The starting design is a 90-residue, three-helix minibinder modelled against an archaeal TRASH domain-containing protein. Its first helix lies along a largely hydrophobic face of the target, supported by the following loop and parts of the other helices.

Target sequence: MTNEKANQDLKMPNPDIQEILADFSHFYILLMLNEKALHGYGLMKKYEKRTGKKLSPGTLYPFLQELEEKKIVTQKQEDIGKKRKIVYSLTKKGEQFSDQLFKRFAAITVSALGSSLKVCASCGARVLDGAHHEEVNGTTLTFCCVHCAKAFKQSL

Starting design: DQESLILLILLVVFGVFGAVLWAELRKKDPSDFTSKDYKEYIKKVRPEIKKTFKRIRKFVKGLGDEELMRLVDRLERRFMKALDEEIEKQ

In silico complex, binder last:
């Protein structure tokens, strides 16, 4: 979602940045499993829906295999529609690991970004890219777009 | 613009955490991770973040925008401080 605009701004000169962004998938696979147990196609489909980028089986399954070997993830067969599929879920230890890992990541990013992590004053959506700032009654407010700012000012 | 750069920096930092995570999973069972293990993980992330900021700075220099360069420098300082604080507090 937000990835496409950033890619446009940053694609031109640096393949190293693209390589780093390719590693994004490992953390995101853990994030998706922390939300819900999913089969492999479900993980790939949800990743594509949320990021706009395809998650290859060659990236997904070796990572899932490593997580299973480390007892972070478990698998079992379940009926999904008319077929039995392998569903992956976090173990209790996997839930603890993921919670601790994401807690530390969140603490570092919130501390470093501070006021740059803003929420739209009108709709409450988190604003990371394309934020619109307006002063309202002497206070600078953050909006996700000009339409949210207009709606907010009209509701006053 | 500044918000696009902040988003890129966040995504790249997230990617570095993922890359270091993948490397660390091969060394020790995460189920046995203690506060010391999470501290060591963050210590390994720190130099990779610093390398990443060098790459981002090179890219932004090519854009010729002094305000974006100042933003990169400020965010690097803040990220390094935040990483150090997280290491100390573990």
């Amino acid at each position: 979602m937000t990835n496409e605009k950033a890619n446009q701004d940053l694609k031109m000169p640096n393949p190293d940045i693209q390589e780093i962004l390719a590693d994004f998938s490992h953390f995101y696979i853990l994030l998706m499993l922390n939300e819900k147990a999913l089969h492999g196609y479900g993980l790939m489909k949800k990743y594509e829906k949320r990021t706009g980028k395809k998650l290859s089986p060659g990236t997904l399954y070796p990572f899932l295999q490593e997580l299973e070997e480390k007892k972070i993830v478990t698998q079992k067969q379940e009926d999904i529609g008319k077929k039995r599929k392998i569903v992956y879920s976090l173990t209790k230890k996997g839930e603890q690991f993921s919670d601790q890992l994401f807690k530390r990541f969140a603490a570092i990013t919130v501390s470093a970004l501070g006021s740059s992590l803003k929420v739209c004053a009108s709709c409450g959506a988190r604003v990371l890219d394309g934020a619109h700032h307006e002063e309202v009654n002497g206070t600078t407010l953050t909006f996700c777009c000009v339409h949210c700012a207009k709606a907010f000012k009209q509701s006053l | 613009d500044q918000e696009s750069l902040i988003l890129l920096i966040l995504l790249v930092v997230f990617g570095v955490f993922g890359a270091v995570l993948w490397a660390e999973l091969r060394k020790k069972d995460p189920s046995d991770f203690t506060s010391k293990d999470y501290k060591e993980y963050i210590k390994k992330v720190r130099p990779e973040i610093k390398k990443t900021f060098k790459r981002i700075r090179k890219f932004v220099k090519g854009l010729g925008d002094e305000e974006l360069m100042r933003l990169v420098d400020r965010l690097e300082r803040r990220f390094m401080k935040a990483l150090d604080e997280e290491i100390e507090k573990q």

On helix 1, binder F14, F17 and L21 surround target F27, while W22 meets target H26, F63 and E66. The loop and Y38 cover target F97, and helix 3 rests F79 against target I108, T109, A112 and L113. All structures and outcomes here are computed predictions, untested by experiment. Each step mutates the incumbent, the best design so far, and only improvements carry forward.

With L7->I and L8->A in place, the binder is predicted to bind about as well, so the starting design stays. Position 7 has no steady contact either way, and alanine gives up only a glancing touch on target I17.

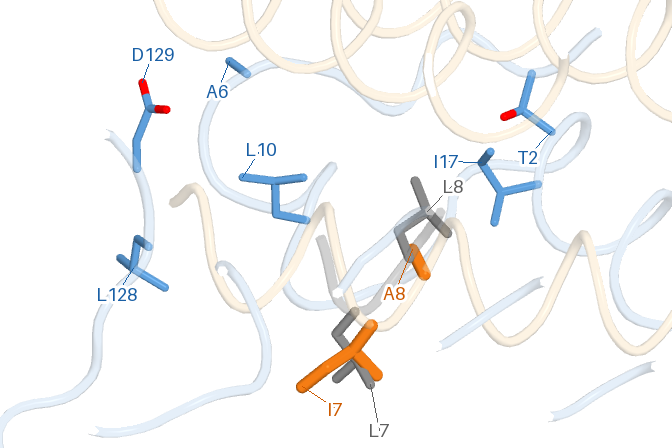
L7->I and L8->A near target L10 and I17, with old side chains gray, new ones orange and target residues blue. The close-ups each come from a single predicted structure, whose polar contacts are dashed; a bond that most other predictions lack is treated as absent in the text.

According to the prediction, G18->V with F79->H makes the binder worse at holding the target. No reliable pose emerges, so explanations are tentative. Valine may crowd target D23, H26 and F27, which glycine just grazes, and histidine brings polarity to the hydrophobic patch under F79.

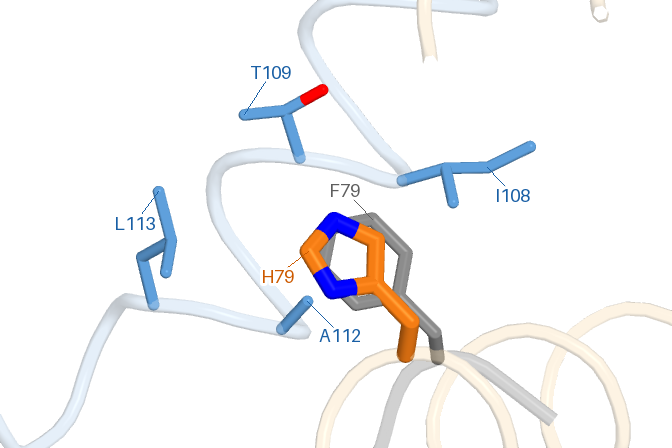
F79->H beside target I108, T109, A112 and L113.

For the F14->Q, I42->L variant, predicted affinity improves, and it becomes the incumbent. Glutamine keeps target F27 and F105 but releases target F24 and Y28, and L42 only brushes target I108, where isoleucine packed. Binder L7 picks up target L117 and R126. A slimmer residue at 14 may let the helix settle differently, though the contacts do not clearly explain the gain.

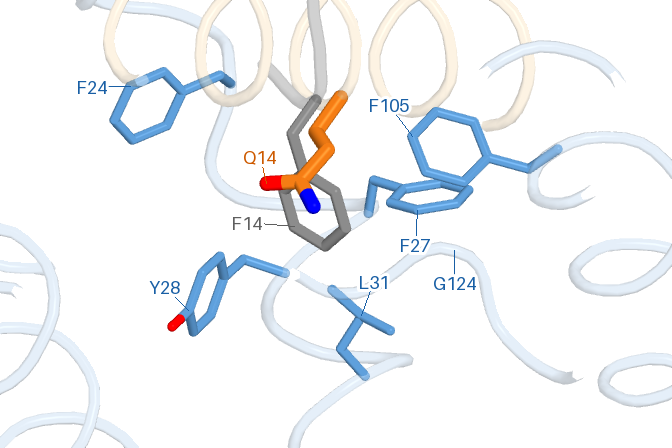
F14->Q among target F24, F27, Y28 and F105.

The computed verdict on D29->E with A82->F is strongly unfavorable, and the complex cannot be placed with confidence. In the incumbent, D29 forms a salt bridge with target K93, and A82 sits against target I108. Glutamate preserves the charge, so I suspect the ring, which may not fit where a methyl did.

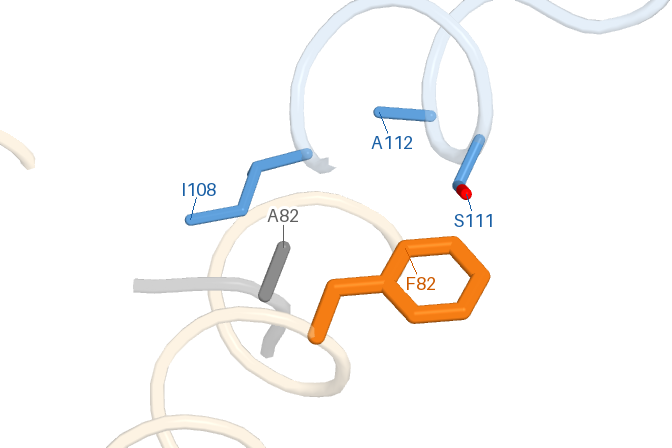
A82->F beside target I108, S111 and A112.

Should the binder carry S4->E and L25->W, its affinity is expected to fall. E4 newly reaches target L10 and K11. W25 keeps the backbone hydrogen bond to target K70 and adds packing against target L30, L67, I72 and F97. However, binder L8 and L11 lose target L21 and F24 respectively, so the added bulk may disturb the rest of the helix.

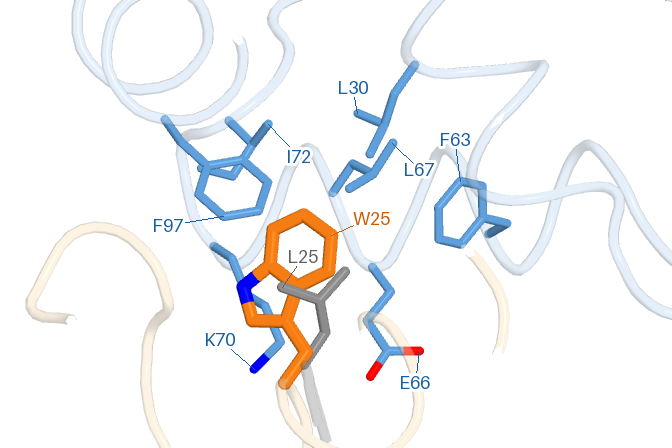
L25->W among target L30, L67, K70, I72 and F97.

I6->Y with Q14->E has essentially no effect on predicted binding and is not kept. Tyrosine covers target S116 and L117 as isoleucine did, while glutamate retains target F27 and F105 and adds target Y28. Position 14 apparently tolerates even an acid among these rings.

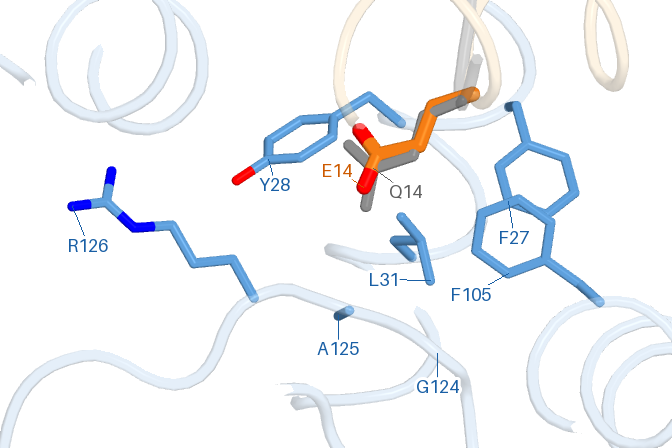
Q14->E near target F27, Y28, F105 and R126.

With Y38->W and F59->Y in place, the binder is modelled to bind better, and both carry forward. Where tyrosine touched target Q100 and R104, the broader indole also reaches target F97 and L101. Y59 keeps target I17 but leaves target N14. The extra hydrophobic coverage at 38 seems the likelier cause, although the mutations arrive together.

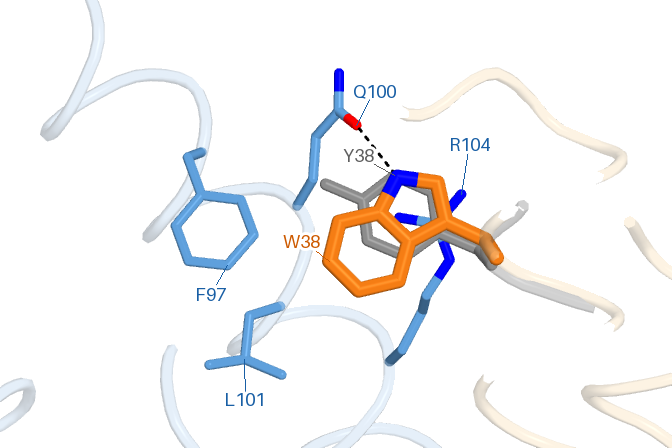
Y38->W against target F97, Q100, L101 and R104.

The prediction has L21->F with R26->M loosening the binder's hold. F21 extends from target F97 to target L30, F63 and L67, and M26 settles against target E66, which arginine only grazed. Meanwhile W22 loses target P62, and helix 3 loses target L113 and S115. As with W25, filling this region may cost contacts elsewhere; removing a positive charge near glutamate could also hurt.

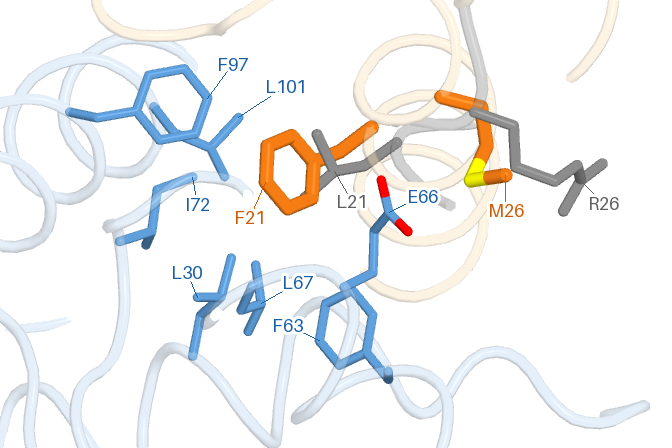
L21->F and R26->M near target L30, F63, E66, L67 and F97.

For the F17->L, E86->L variant, computed affinity declines. L17 still meets target F27 and F105 but falls short of target I108. L86 keeps target R104 and I108 and adds target A107, yet offers the arginine no complementary charge. Either the lost ring or the lost acid could be responsible.

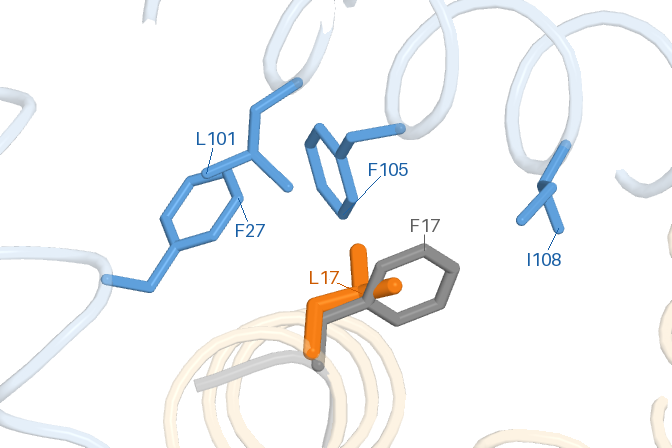
F17->L beside target F27, F105 and I108.

For D29->Q with P30->H, the predicted effect is favorable, giving a new incumbent. Both new residues merely skim target K70, giving up the aspartate's salt bridge to target K93 and the proline's packing against target I72 and F97. Their neighbors take over: the backbone of K28 hydrogen-bonds to target K70, S31 bonds to that lysine's backbone, and L25 reaches target I72. Removing proline plausibly frees the loop to fit better.

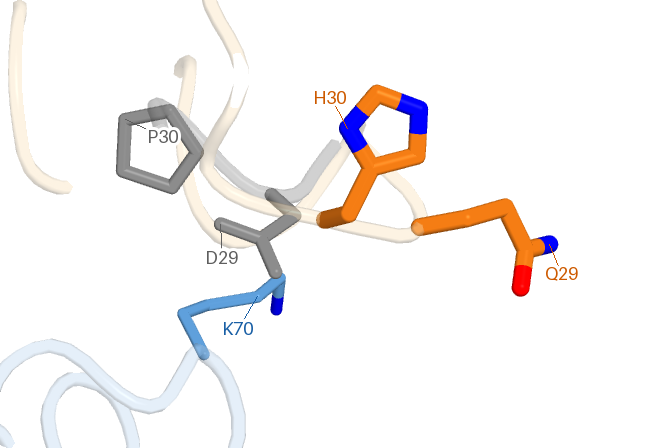
D29->Q and P30->H near target K70, with the old binder laid onto the new pose.

If the binder carries T52->A and L83->F, its modelled affinity holds about steady, and neither is retained. Position 52 has no lasting contact before or after. F83 meets target I108 just as leucine did, while F17 loses that residue, so the ring seems to add little.

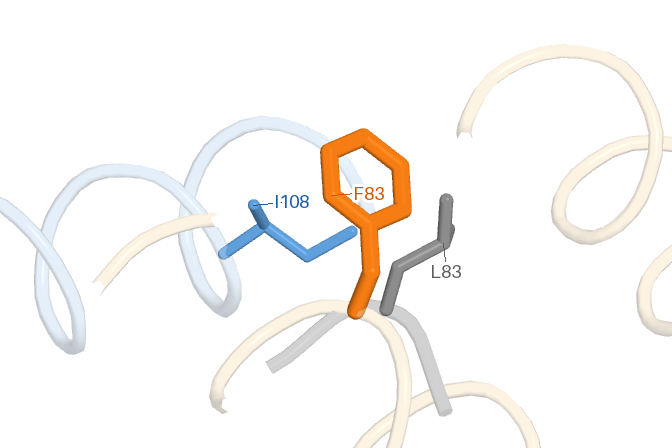
L83->F beside target I108.

L11->M with G62->K leaves predicted binding much the same, and the incumbent stands. Methionine firms up a marginal contact with target F24, and lysine forms a salt bridge with target D16 where glycine offered nothing. These additions bring no evident benefit, perhaps because ordering flexible side chains has its own cost.

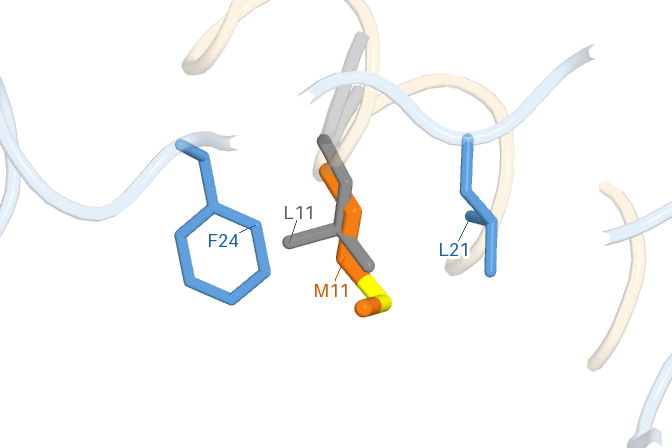
L11->M near target L21 and F24.

With L11->F and Y59->F in place, the binder is predicted to bind far worse. F11 presses against target L21 and F24, which leucine only brushed, and reaches target M1, while binder L8 loses target L21. Without its hydroxyl, residue 59 moves from target I17 to target M12. Earlier incumbents carried F59, so crowding at 11 is my guess, but it is not isolated.

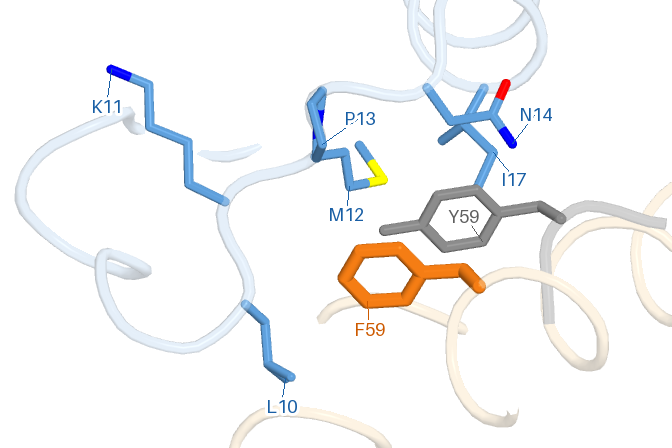
Y59->F near target M12, N14 and I17.

According to the prediction, L7->A with W38->F weakens the binder's grip. A7 gains a contact with target R126. F38 keeps the tryptophan's packing partners but cannot make its hydrogen bond to target Q100, and S31 lets go of target K70 and I72. This fits the idea that the indole helps seat the neighboring loop.

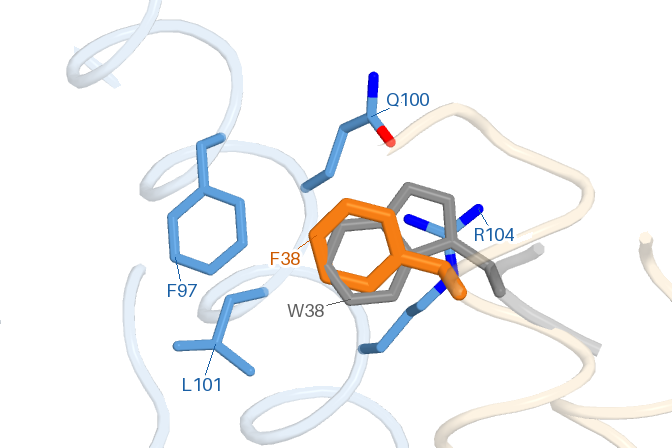
W38->F against target F97, Q100, L101 and R104.

For the L21->I, S31->N variant, predicted affinity drops sharply. Asparagine keeps the hydrogen bond to the backbone of target K70 but loses serine's packing against target I72 and F97. I21 keeps target F97 and adds target L101, yet F17 leaves target F27 and L25 leaves target I72. Either a larger loop residue or a beta-branched helix residue could upset this close fit.

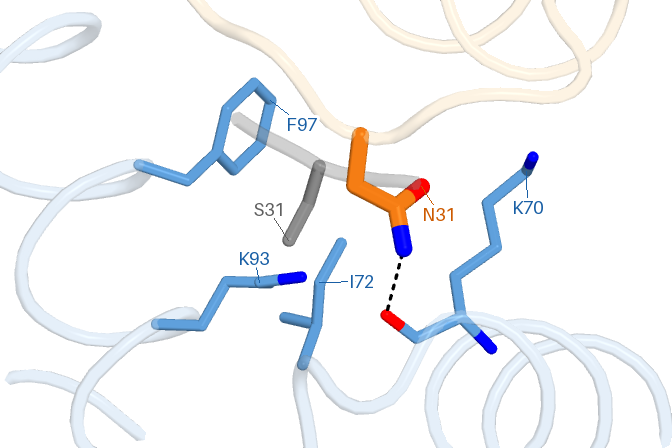
S31->N among target K70, I72, K93 and F97.

The computed call on E3->Q with F79->L is neutral, so neither is adopted. Position 3 makes no stable contact in either form. Leucine retains target A112 but loses target I108, T109 and L113, and the contacts do not explain why that costs so little.

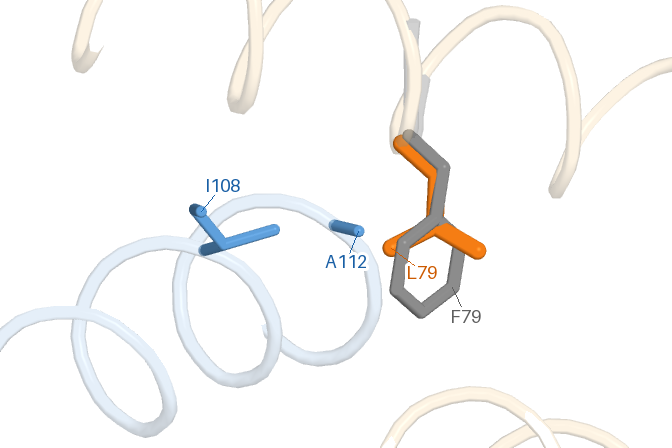
F79->L near target I108 and A112, with the old binder laid onto the new pose.

Should the binder carry L8->M and E86->A, its affinity is expected to stay about level, leaving the incumbent in place. Methionine trades target M12 and L21 for target I17, and alanine still touches target I108. The acid at 86 thus looks dispensable, which hints that F17->L caused the earlier decline.

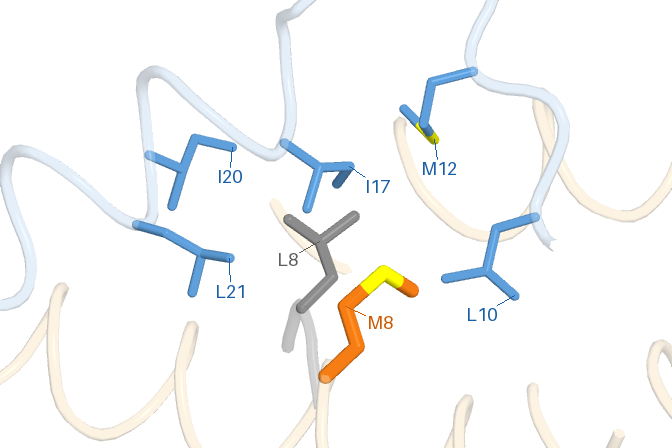
L8->M among target M12, I17 and L21.

The best design carries F14->Q, D29->Q, P30->H, Y38->W, I42->L and F59->Y. It is predicted to bind far better than the start, with a confidently modelled interface.

Final design: DQESLILLILLVVQGVFGAVLWAELRKKQHSDFTSKDWKEYLKKVRPEIKKTFKRIRKYVKGLGDEELMRLVDRLERRFMKALDEEIEKQ

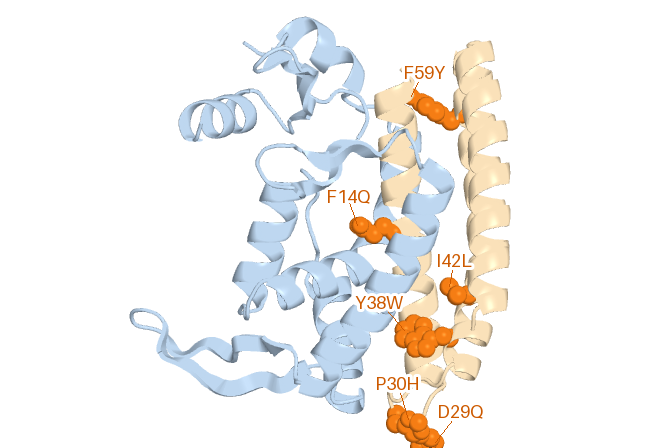
The final complex, with the target pale blue, the binder pale orange and side chains that differ from the start as orange spheres.

For this target, the predictions favor a hydrophobic helix with aromatic anchors: F17 against target F27, F105 and I108, and W22, never varied here, against target H26 and F63. They also favor tryptophan at binder position 38, covering target F97 and L101 while hydrogen-bonding to target Q100. The preferred loop lacks proline at 30 and keeps a small serine at 31, close to target K70 and I72. Binder position 14 does well with a slender polar side chain, and helix 3 covers the patch around target I108 and A112 with either phenylalanine or leucine at 79.

Because mutations come in pairs, the cautions are inferences. The predictions favor keeping binder positions 18 and 82 small, 79 nonpolar and 21 a leucine, and avoiding large rings at 11 and 25, where extra local packing comes with lost contacts elsewhere.